Shaping an antibody Fv against a phage tail assembly protein

The starting design is an antibody Fv set against a phage tail assembly protein from Sutterellaceae, or possibly one domain of it. All structures and binding outcomes here are computational estimates, and none has been measured.

Target: MASYVLKTPITVSGNRIEKVDLREPTFNEICDLGLPGDQTEPDGKLKLLRKYLVVCSGLPEEAVGALGIRDAMALIGKVSDFFTSTD

Starting design: VH: QVQLLESGGGLVQPGRSLRLSCAASGFTFSTYSMHWVRQPPGKGLEWVSGSSAVFGLPVYADSVKGRFTISRDSAKNSLHLQMNSLRVEDTALYYCAKMMKVILPGGSSAFAINIWGQGTMVTVSS VL: AIRMTQSPSSLSASVGDRVTITCRASQSIGNDLNWYQQKPGKAPNLLIYAASHLHSGVPSRFSGSGSGTDFTLTISSLQPEDFATYYCQQDEENPLTFGGGTKVEIK

Backbone model:
Amino acid sequence: MASYVLKTPITVSGNRIEKVDLREPTFNEICDLGLPGDQTEPDGKLKLLRKYLVVCSGLPEEAVGALGIRDAMALIGKVSDFFTSTD
Amino acid sequence: QVQLLESGGGLVQPGRSLRLSCAASGFTFSTYSMHWVRQPPGKGLEWVSGSSAVFGLPVYADSVKGRFTISRDSAKNSLHLQMNSLRVEDTALYYCAKMMKVILPGGSSAFAINIWGQGTMVTVSS
Amino acid sequence: AIRMTQSPSSLSASVGDRVTITCRASQSIGNDLNWYQQKPGKAPNLLIYAASHLHSGVPSRFSGSGSGTDFTLTISSLQPEDFATYYCQQDEENPLTFGGGTKVEIK
């Protein structure tokens, strides 16, 4: 579980969202969405990370798409951290 | 035995380019975040750039944005730093660095650089 | 960017002394604070991660404490091999930032 306070709050179905909580993706979610290969273009990697952000945050896709760039980049960074191997 | 071996440093004039390489071995390269950290002679450490695990998301220090590009070559297990428009203030020993991830009591994650290379020296001088 | 301020910038101490180095963050970083040791001519080595957790192989005379903005590295009984420069580093947000370093000299 990770948490992030938005620099620019968003509105989802009339509700103001000021903080995003992230859970790790499940194994089934990883199987369904897949992982990038070396051939995956940068745009494809961003689209994949957006899909993971939707499942990890529980926010609707349109809400994730409405995030400001600083918040979006911070959140996808935290999502990518879930995929880092542990030592 | 985890190892990082930097290369590609040298003496260049301002405005020129260099490409640094870091050969990695002894760990699963693609699943760790990798970083460049530099140290000007006689001065402290400065983080330069990072590349996230799996997705390779690049991040940069403000001082190098638009001039430096971090990348990975997964086939060769190597990290790279393309340095364009070099300035005198980019003069430093450049370290390749591997981030570890540890799960703390309570389940949260901690990150720290646990493996450093020997560094490769970049000197920018007219 | 989060500024990390270390103090003192240098100190001299005798073998056996208790040494304390402080690190202050310009905003709260929780416990996302690492300590590194760097000897002359060598790459840094990790000492402490997550403010207080001792990295594998690091002698128990090293300890870390603090949370939020104020952090301390303590060497309980200084040894000759502890002559080095010490750096704190925050891992709370990009860009990652280091403190300015503390040079520890043995009298």

Binder residues carry H: for the heavy chain or L: for the light, numbered sequentially along each chain; target residues have no prefix. CDR-H2 rests on a largely hydrophobic patch formed by Pro36 and the helical residues Leu48, Leu49, Tyr52, Ile76 and Phe83. CDR-H1 and CDR-H3 hold the target's tail, Thr84 to Asp87. Each mutant is compared with the parent, the best design so far.

Q: H:Thr31 hydrogen-bonds to Ser85, H:Lys98 pairs with Asp87, and H:Lys101 bonds along the tail. What follows from H:Thr31 to Gln, H:Lys98 to Arg and H:Lys101 to Phe?

A: This is a much poorer predicted binder, with no reliable pose. Phenylalanine cannot donate lysine's side-chain hydrogen bonds, which may contribute.

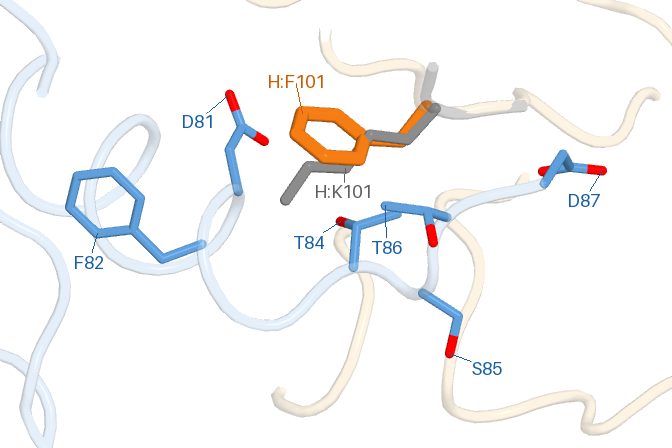
H:Lys101 to Phe, overlaid on the parent's pose near Asp81 and Thr84, with the old side chain gray, the new orange and the target blue. In every panel, a dashed line is a polar contact in that particular model; the text follows the consensus of the predictions, so the two can differ.

Q: H:Ser52 grazes Ser80, H:Leu57 lies against Leu49 and Ile76, and H:Met99 has no steady partner. How do H:Ser52 to Val, H:Leu57 to Ala and H:Met99 to Ile fare?

A: They are predicted to destabilize the complex greatly. Valine and isoleucine only brush the target, while alanine seems too short to reach the hydrophobic patch.

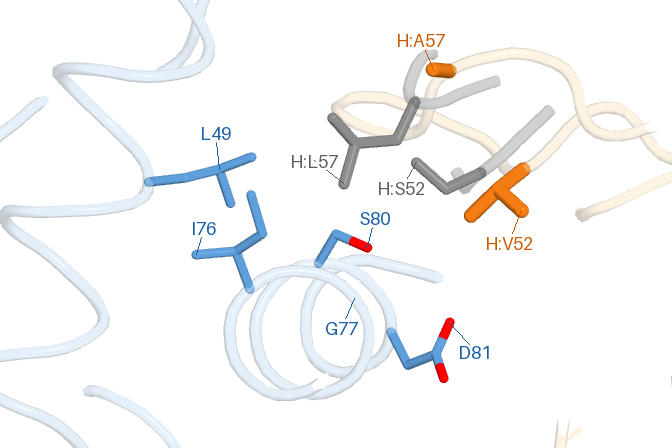
H:Leu57 to Ala and H:Ser52 to Val near Leu49, Ile76 and Ser80.

Q: H:Tyr32 rests on Ser85, H:Ser52 skims Ser80, and H:Asn114 bonds to Asp87. What about H:Tyr32 to Asn, H:Ser52 to Asn and H:Asn114 to His?

A: The set is predicted to be neutral, and the parent stays. H:Asn52 gains a hydrogen bond to Ser80, perhaps offsetting the other two positions' looser hold on the tail.

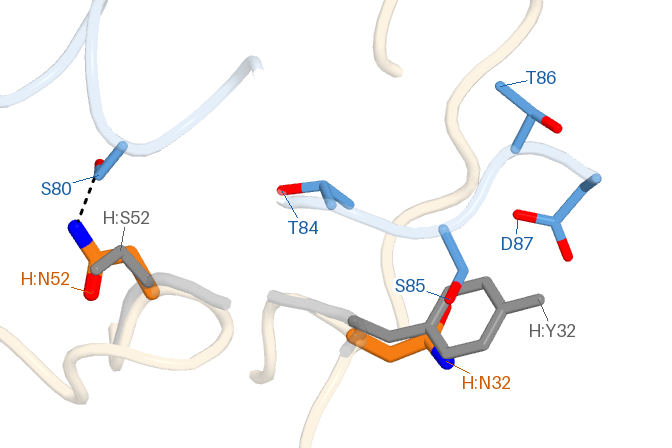
H:Tyr32 to Asn and H:Ser52 to Asn near Ser80 and Ser85.

Q: H:Phe55 nestles among Pro36, Leu48, Leu49, Tyr52 and Phe83, while H:Lys101 and H:Phe111 both meet Asp81 and Thr84. What comes of H:Phe55 to Leu, H:Lys101 to Arg and H:Phe111 to Arg?

A: The mutant scores far below the parent, and its placement is uncertain. Leucine may underfill the ring's pocket, but the swaps cannot be judged separately.

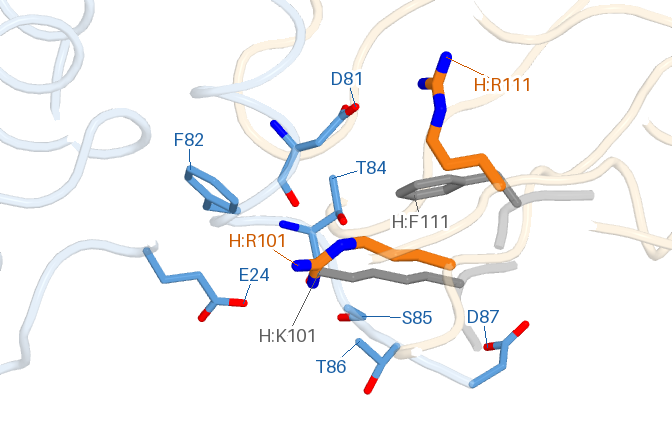
H:Lys101 to Arg and H:Phe111 to Arg near Glu24, Asp81 and Thr84.

Q: H:Tyr32 touches Ser85, and H:Phe55 and H:Leu57 share Leu49. How does the complex respond to H:Tyr32 to Leu, H:Phe55 to His and H:Leu57 to Asn?

A: A far weaker binder is expected, with no dependable pose. Two polar replacements probably suit the hydrophobic patch badly.

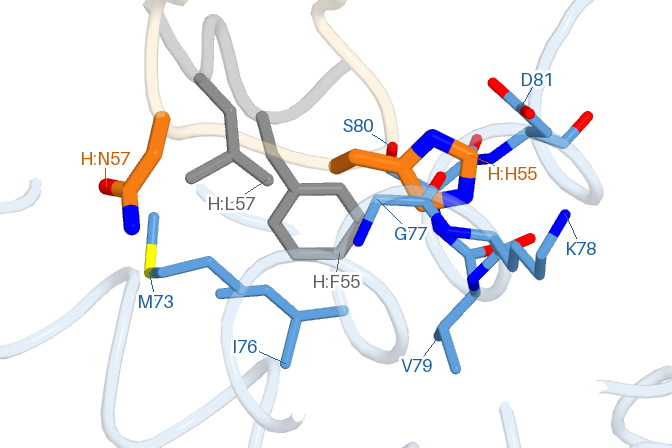
H:Phe55 to His and H:Leu57 to Asn, overlaid on the parent's pose near Ile76 and Ser80.

Q: H:Thr31 bonds to Ser85, H:Ala53 touches Thr84, and H:Met100 rests on Asp87. What do H:Thr31 to Leu, H:Ala53 to Lys and H:Met100 to Asn do?

A: They are predicted to be strongly deleterious, although H:Lys53 pairs with Asp38 and H:Asn100 bonds to the Asp87 backbone. H:Leu31 keeps only backbone bonds, and H:Val54 leaves Pro36, so the new polar contacts may come at the cost of fit.

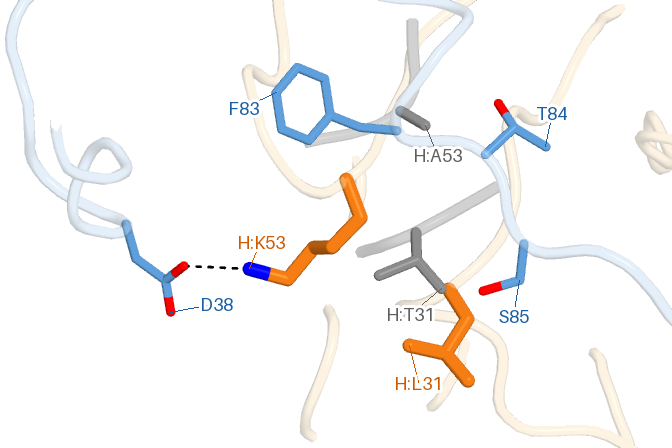
H:Thr31 to Leu and H:Ala53 to Lys near Asp38, Thr84 and Ser85.

Q: H:Lys101 bonds to the backbone of Asp81 and Thr84, while L:Asp91 and L:Asn94 in CDR-L3 make no lasting contact. What follows from H:Lys101 to Arg, L:Asp91 to Tyr and L:Asn94 to Gly?

A: This better predicted binder becomes the parent. H:Arg101 pairs with Glu24 and bonds to the backbone of Phe82 and Thr84, as suits its broad, charged guanidinium group. The light-chain swaps gain no steady contact but may help indirectly, since neighboring L:Glu92 now pairs with Lys78. The earlier mutant carrying H:Arg101 probably suffered from its other swaps.

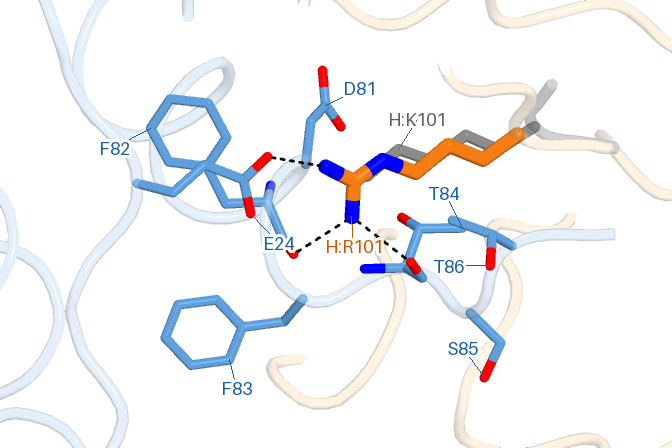
H:Lys101 to Arg near Glu24, Phe82 and Thr84.

Q: H:Leu57 touches Ile76, H:Lys98 pairs with Asp87, and H:Arg101 with Glu24. What about H:Leu57 to Phe, H:Lys98 to Asn and H:Arg101 to Leu?

A: The mutant scores far below its parent and cannot be placed reliably. Removing the positive partners of two target acids is a likely cause.

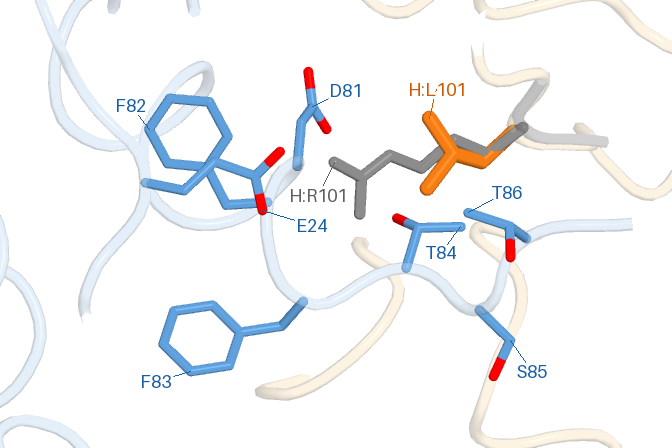
H:Arg101 to Leu, overlaid on the parent's pose near Glu24 and Phe82.

Q: H:Ser52 brushes Ser80, H:Leu57 meets Ile76, and H:Ile103 lies on Thr86. How do H:Ser52 to Phe, H:Leu57 to Asn and H:Ile103 to Thr fare?

A: Much weaker binding is expected, and no trustworthy pose emerges. H:Asn57 again puts a polar group by the hydrophobic patch, though the other swaps may share the blame.

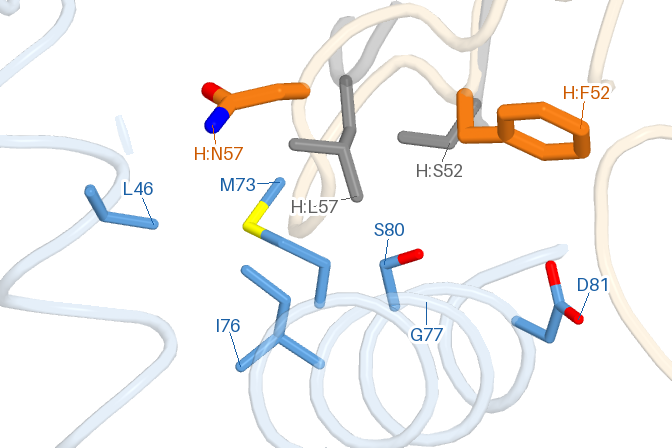
H:Ser52 to Phe and H:Leu57 to Asn, overlaid on the parent's pose near Ile76 and Ser80.

Q: H:Ser52 just reaches Ser80, H:Met100 rests on Asp87, and L:Glu92 pairs with Lys78. What comes of H:Ser52 to Tyr, H:Met100 to Arg and L:Glu92 to Tyr?

A: Together they are predicted to stabilize the complex, and all three carry forward. H:Tyr52 covers Gly77, Ser80 and Asp81, and H:Arg100 adds a salt bridge to Asp87. L:Tyr92 gives up its salt bridge but lies against Tyr4 and bonds to the Val5 backbone. Wider coverage and charge pairing could both contribute.

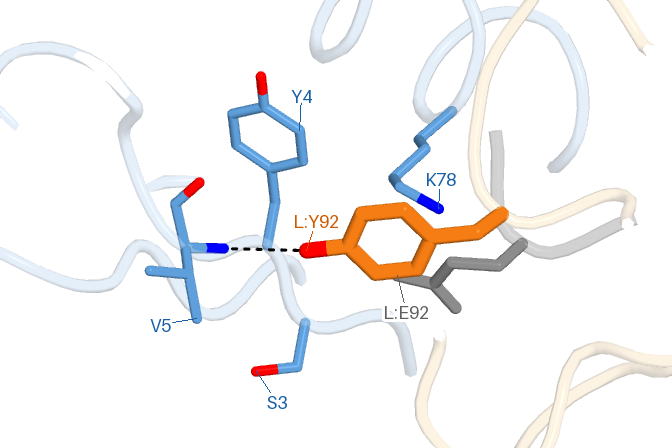
L:Glu92 to Tyr near Tyr4, Val5 and Lys78.

Q: H:Tyr32 contacts Ser85 and Asp87, while H:Tyr52 and H:Phe111 both lean on Asp81. What do H:Tyr32 to His, H:Tyr52 to Lys and H:Phe111 to Arg do?

A: The result is a poorer predicted binder. Histidine keeps tyrosine's contacts, and both new cations pair with Asp81. Packing on Gly77, Ser80 and Thr84 is lost, however, and H:Val54 leaves its patch, suggesting that charge does not repay lost surface here.

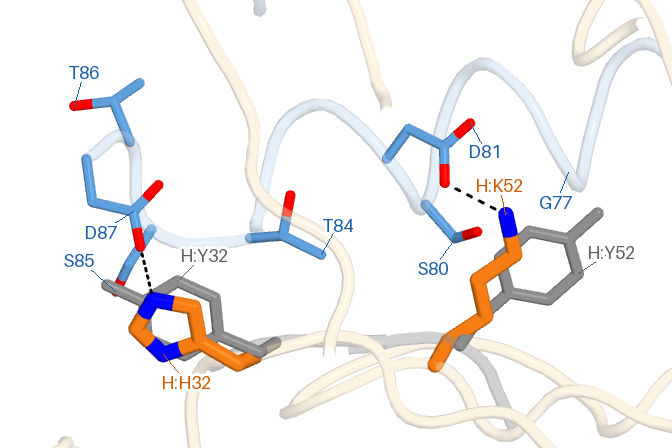
H:Tyr52 to Lys and H:Tyr32 to His near Asp81, Ser85 and Asp87.

Q: H:Phe55 fills the hydrophobic pocket, H:Leu57 touches Leu49, and H:Arg101 pairs with Glu24. What follows from H:Phe55 to Val, H:Leu57 to Trp and H:Arg101 to His?

A: The prediction is strongly deleterious. Valine misses Leu48 and Tyr52, and histidine loses the Glu24 bridge. Tryptophan spreads over Lys45, Leu46 and Leu49, apparently without making up for either loss.

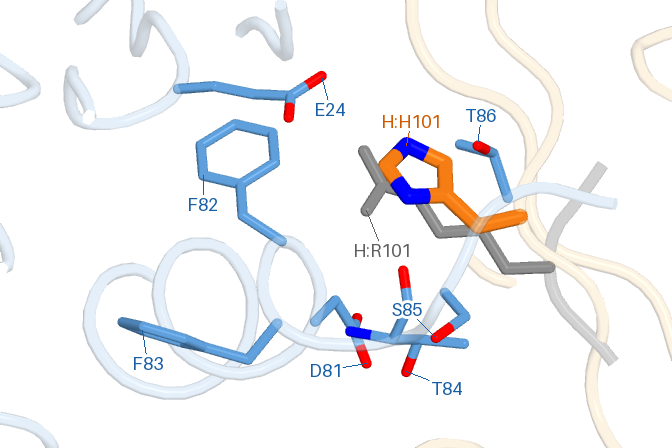
H:Arg101 to His near Glu24, Phe82 and Thr84.

Q: H:Ser33 grazes Thr84, H:Ile103 lies on Thr86, and H:Phe111 covers Asp81 and Thr84. How do H:Ser33 to Ala, H:Ile103 to Phe and H:Phe111 to Tyr fare?

A: The mutant is expected to be a stronger binder and takes over as parent. H:Tyr111 keeps the ring's packing and adds a hydrogen bond to the Asp81 backbone, plausibly through its hydroxyl. The other two keep their partners, while H:Tyr32 and H:Arg100 gain bonds to the tail's backbone, so the credit may be shared.

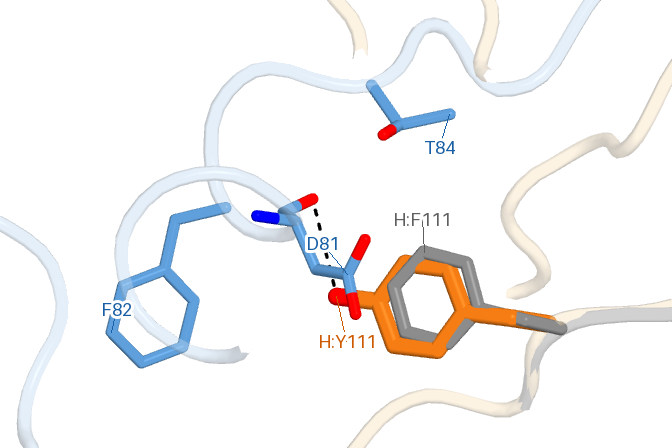
H:Phe111 to Tyr near Asp81 and Thr84.

Q: H:Tyr32 and H:Lys98 both hold Asp87, and H:Ala33 skims Thr84. What about H:Tyr32 to Glu, H:Ala33 to Leu and H:Lys98 to Gly?

A: They are predicted to destabilize the complex severely, leaving the pose in doubt. Adding an acid while removing a cation probably repels Asp87.

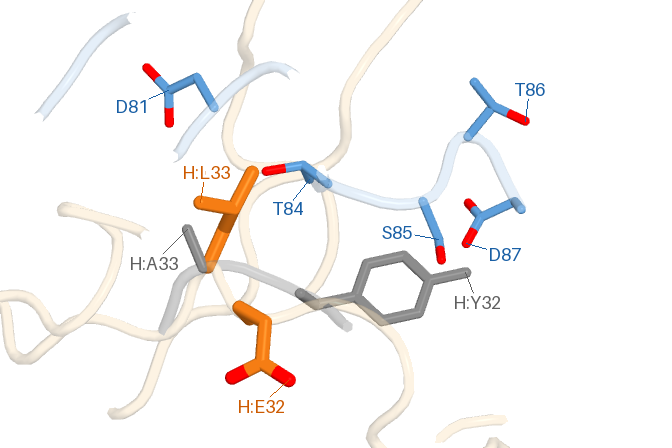
H:Tyr32 to Glu and H:Ala33 to Leu, overlaid on the parent's pose near Thr84 and Asp87.

Q: H:Ala53 touches Thr84, H:Arg100 pairs with Asp87, and H:Arg101 with Glu24. What comes of H:Ala53 to His, H:Arg100 to His and H:Arg101 to His?

A: This is a far poorer predicted binder, without a convincing pose. Histidine is shorter than arginine and mostly uncharged, so both salt bridges are probably lost.

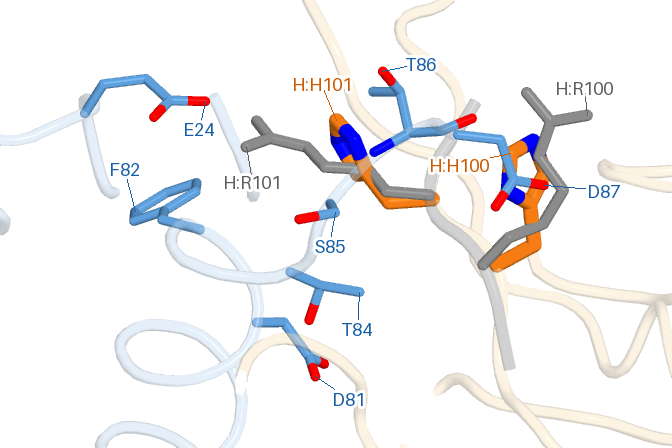
H:Arg101 to His and H:Arg100 to His, overlaid on the parent's pose near Glu24 and Asp87.

Q: H:Val54 touches Pro36 and Phe83, H:Arg101 engages Glu24 and Phe82, and L:Glu93 pairs with Lys7. What do H:Val54 to Ile, H:Arg101 to Lys and L:Glu93 to Asp do?

A: The mutant scores below the parent. Isoleucine keeps its partners, and lysine retains Glu24 but no longer lies against Phe82. The shorter aspartate loses Lys7, suggesting that reach matters as well as charge.

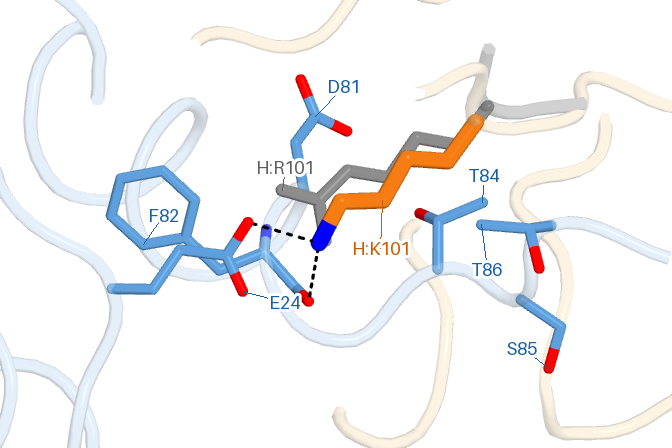
H:Arg101 to Lys near Glu24 and Phe82.

Q: H:Tyr52 covers Gly77, Ser80 and Asp81, H:Val54 meets Pro36 and Phe83, and H:Phe103 rests on Thr86. What follows from H:Tyr52 to Lys, H:Val54 to Ile and H:Phe103 to Ile?

A: Weaker binding is expected. H:Lys52 pairs with Asp81 and H:Ile103 keeps Thr86, but H:Ile54 only grazes its patch. H:Phe55 also slips off Ser80, as in the previous mutant with H:Ile54, hinting that the extra bulk shifts the loop.

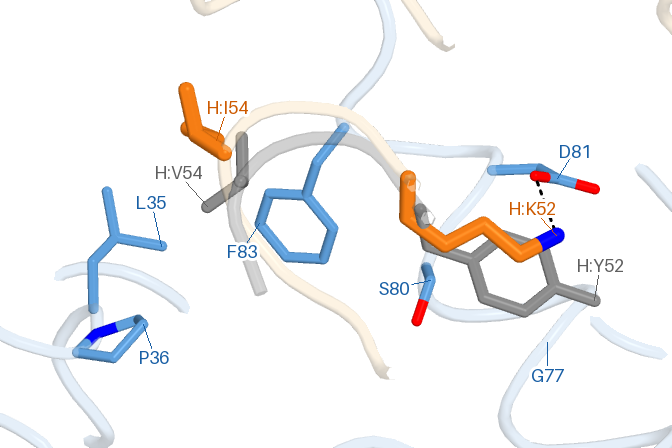
H:Tyr52 to Lys and H:Val54 to Ile near Pro36, Asp81 and Phe83.

Q: H:Tyr32 bonds to Asp87, H:Ala33 brushes Thr84, and H:Phe55 occupies the pocket. How do H:Tyr32 to Phe, H:Ala33 to Ile and H:Phe55 to Val fare?

A: The mutant scores far below the parent. Isoleucine gains contact with Asp81 and Thr84, but H:Phe32, lacking a hydroxyl, loses Asp87. Valine again misses Leu48 and Tyr52, probably leaving the pocket underfilled.

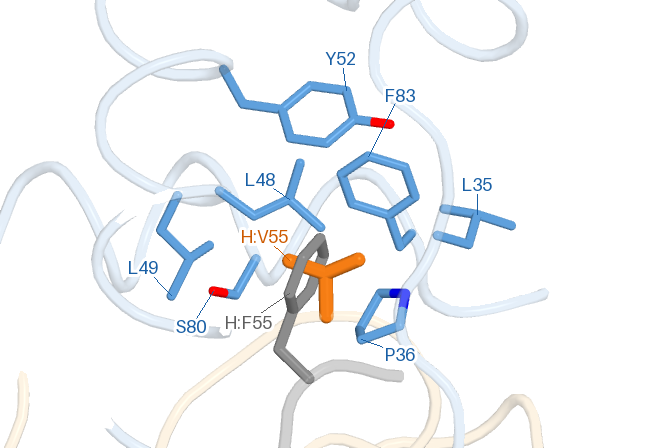
H:Phe55 to Val near Leu48, Tyr52 and Phe83.

The best design is the parent that introduced H:Ala33, H:Phe103 and H:Tyr111, retaining H:Tyr52, H:Arg100, H:Arg101, L:Tyr91, L:Tyr92 and L:Gly94. It is a far better predicted binder than the start, with a confidently modelled interface.

Final design: VH: QVQLLESGGGLVQPGRSLRLSCAASGFTFSTYAMHWVRQPPGKGLEWVSGSYAVFGLPVYADSVKGRFTISRDSAKNSLHLQMNSLRVEDTALYYCAKMRRVFLPGGSSAYAINIWGQGTMVTVSS VL: AIRMTQSPSSLSASVGDRVTITCRASQSIGNDLNWYQQKPGKAPNLLIYAASHLHSGVPSRFSGSGSGTDFTLTISSLQPEDFATYYCQQYYEGPLTFGGGTKVEIK

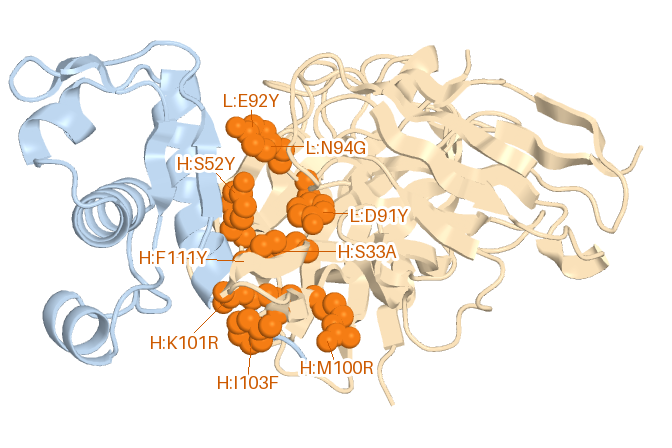
The final complex, with the target pale blue, the binder pale orange and side chains that differ from the start as orange spheres.

Because swaps came in groups, preferences at single positions remain inferences. On the hydrophobic patch, the predictions favor H:Phe55 flanked by H:Val54 and H:Leu57. They favor tyrosines that pack against the target at H:52, H:111 and L:92, the latter two also bonding to its backbone. The acids are best met by long cations, H:Lys98 and H:Arg100 for Asp87 and H:Arg101 for Glu24, with H:Thr31 and H:Tyr32 bonding to the tail and L:Glu93 reaching Lys7. The predictions disfavor smaller or polar residues on the hydrophobic patch, removing those cations, adding an acid beside Asp87, and trading aromatic packing for salt bridges to Asp81.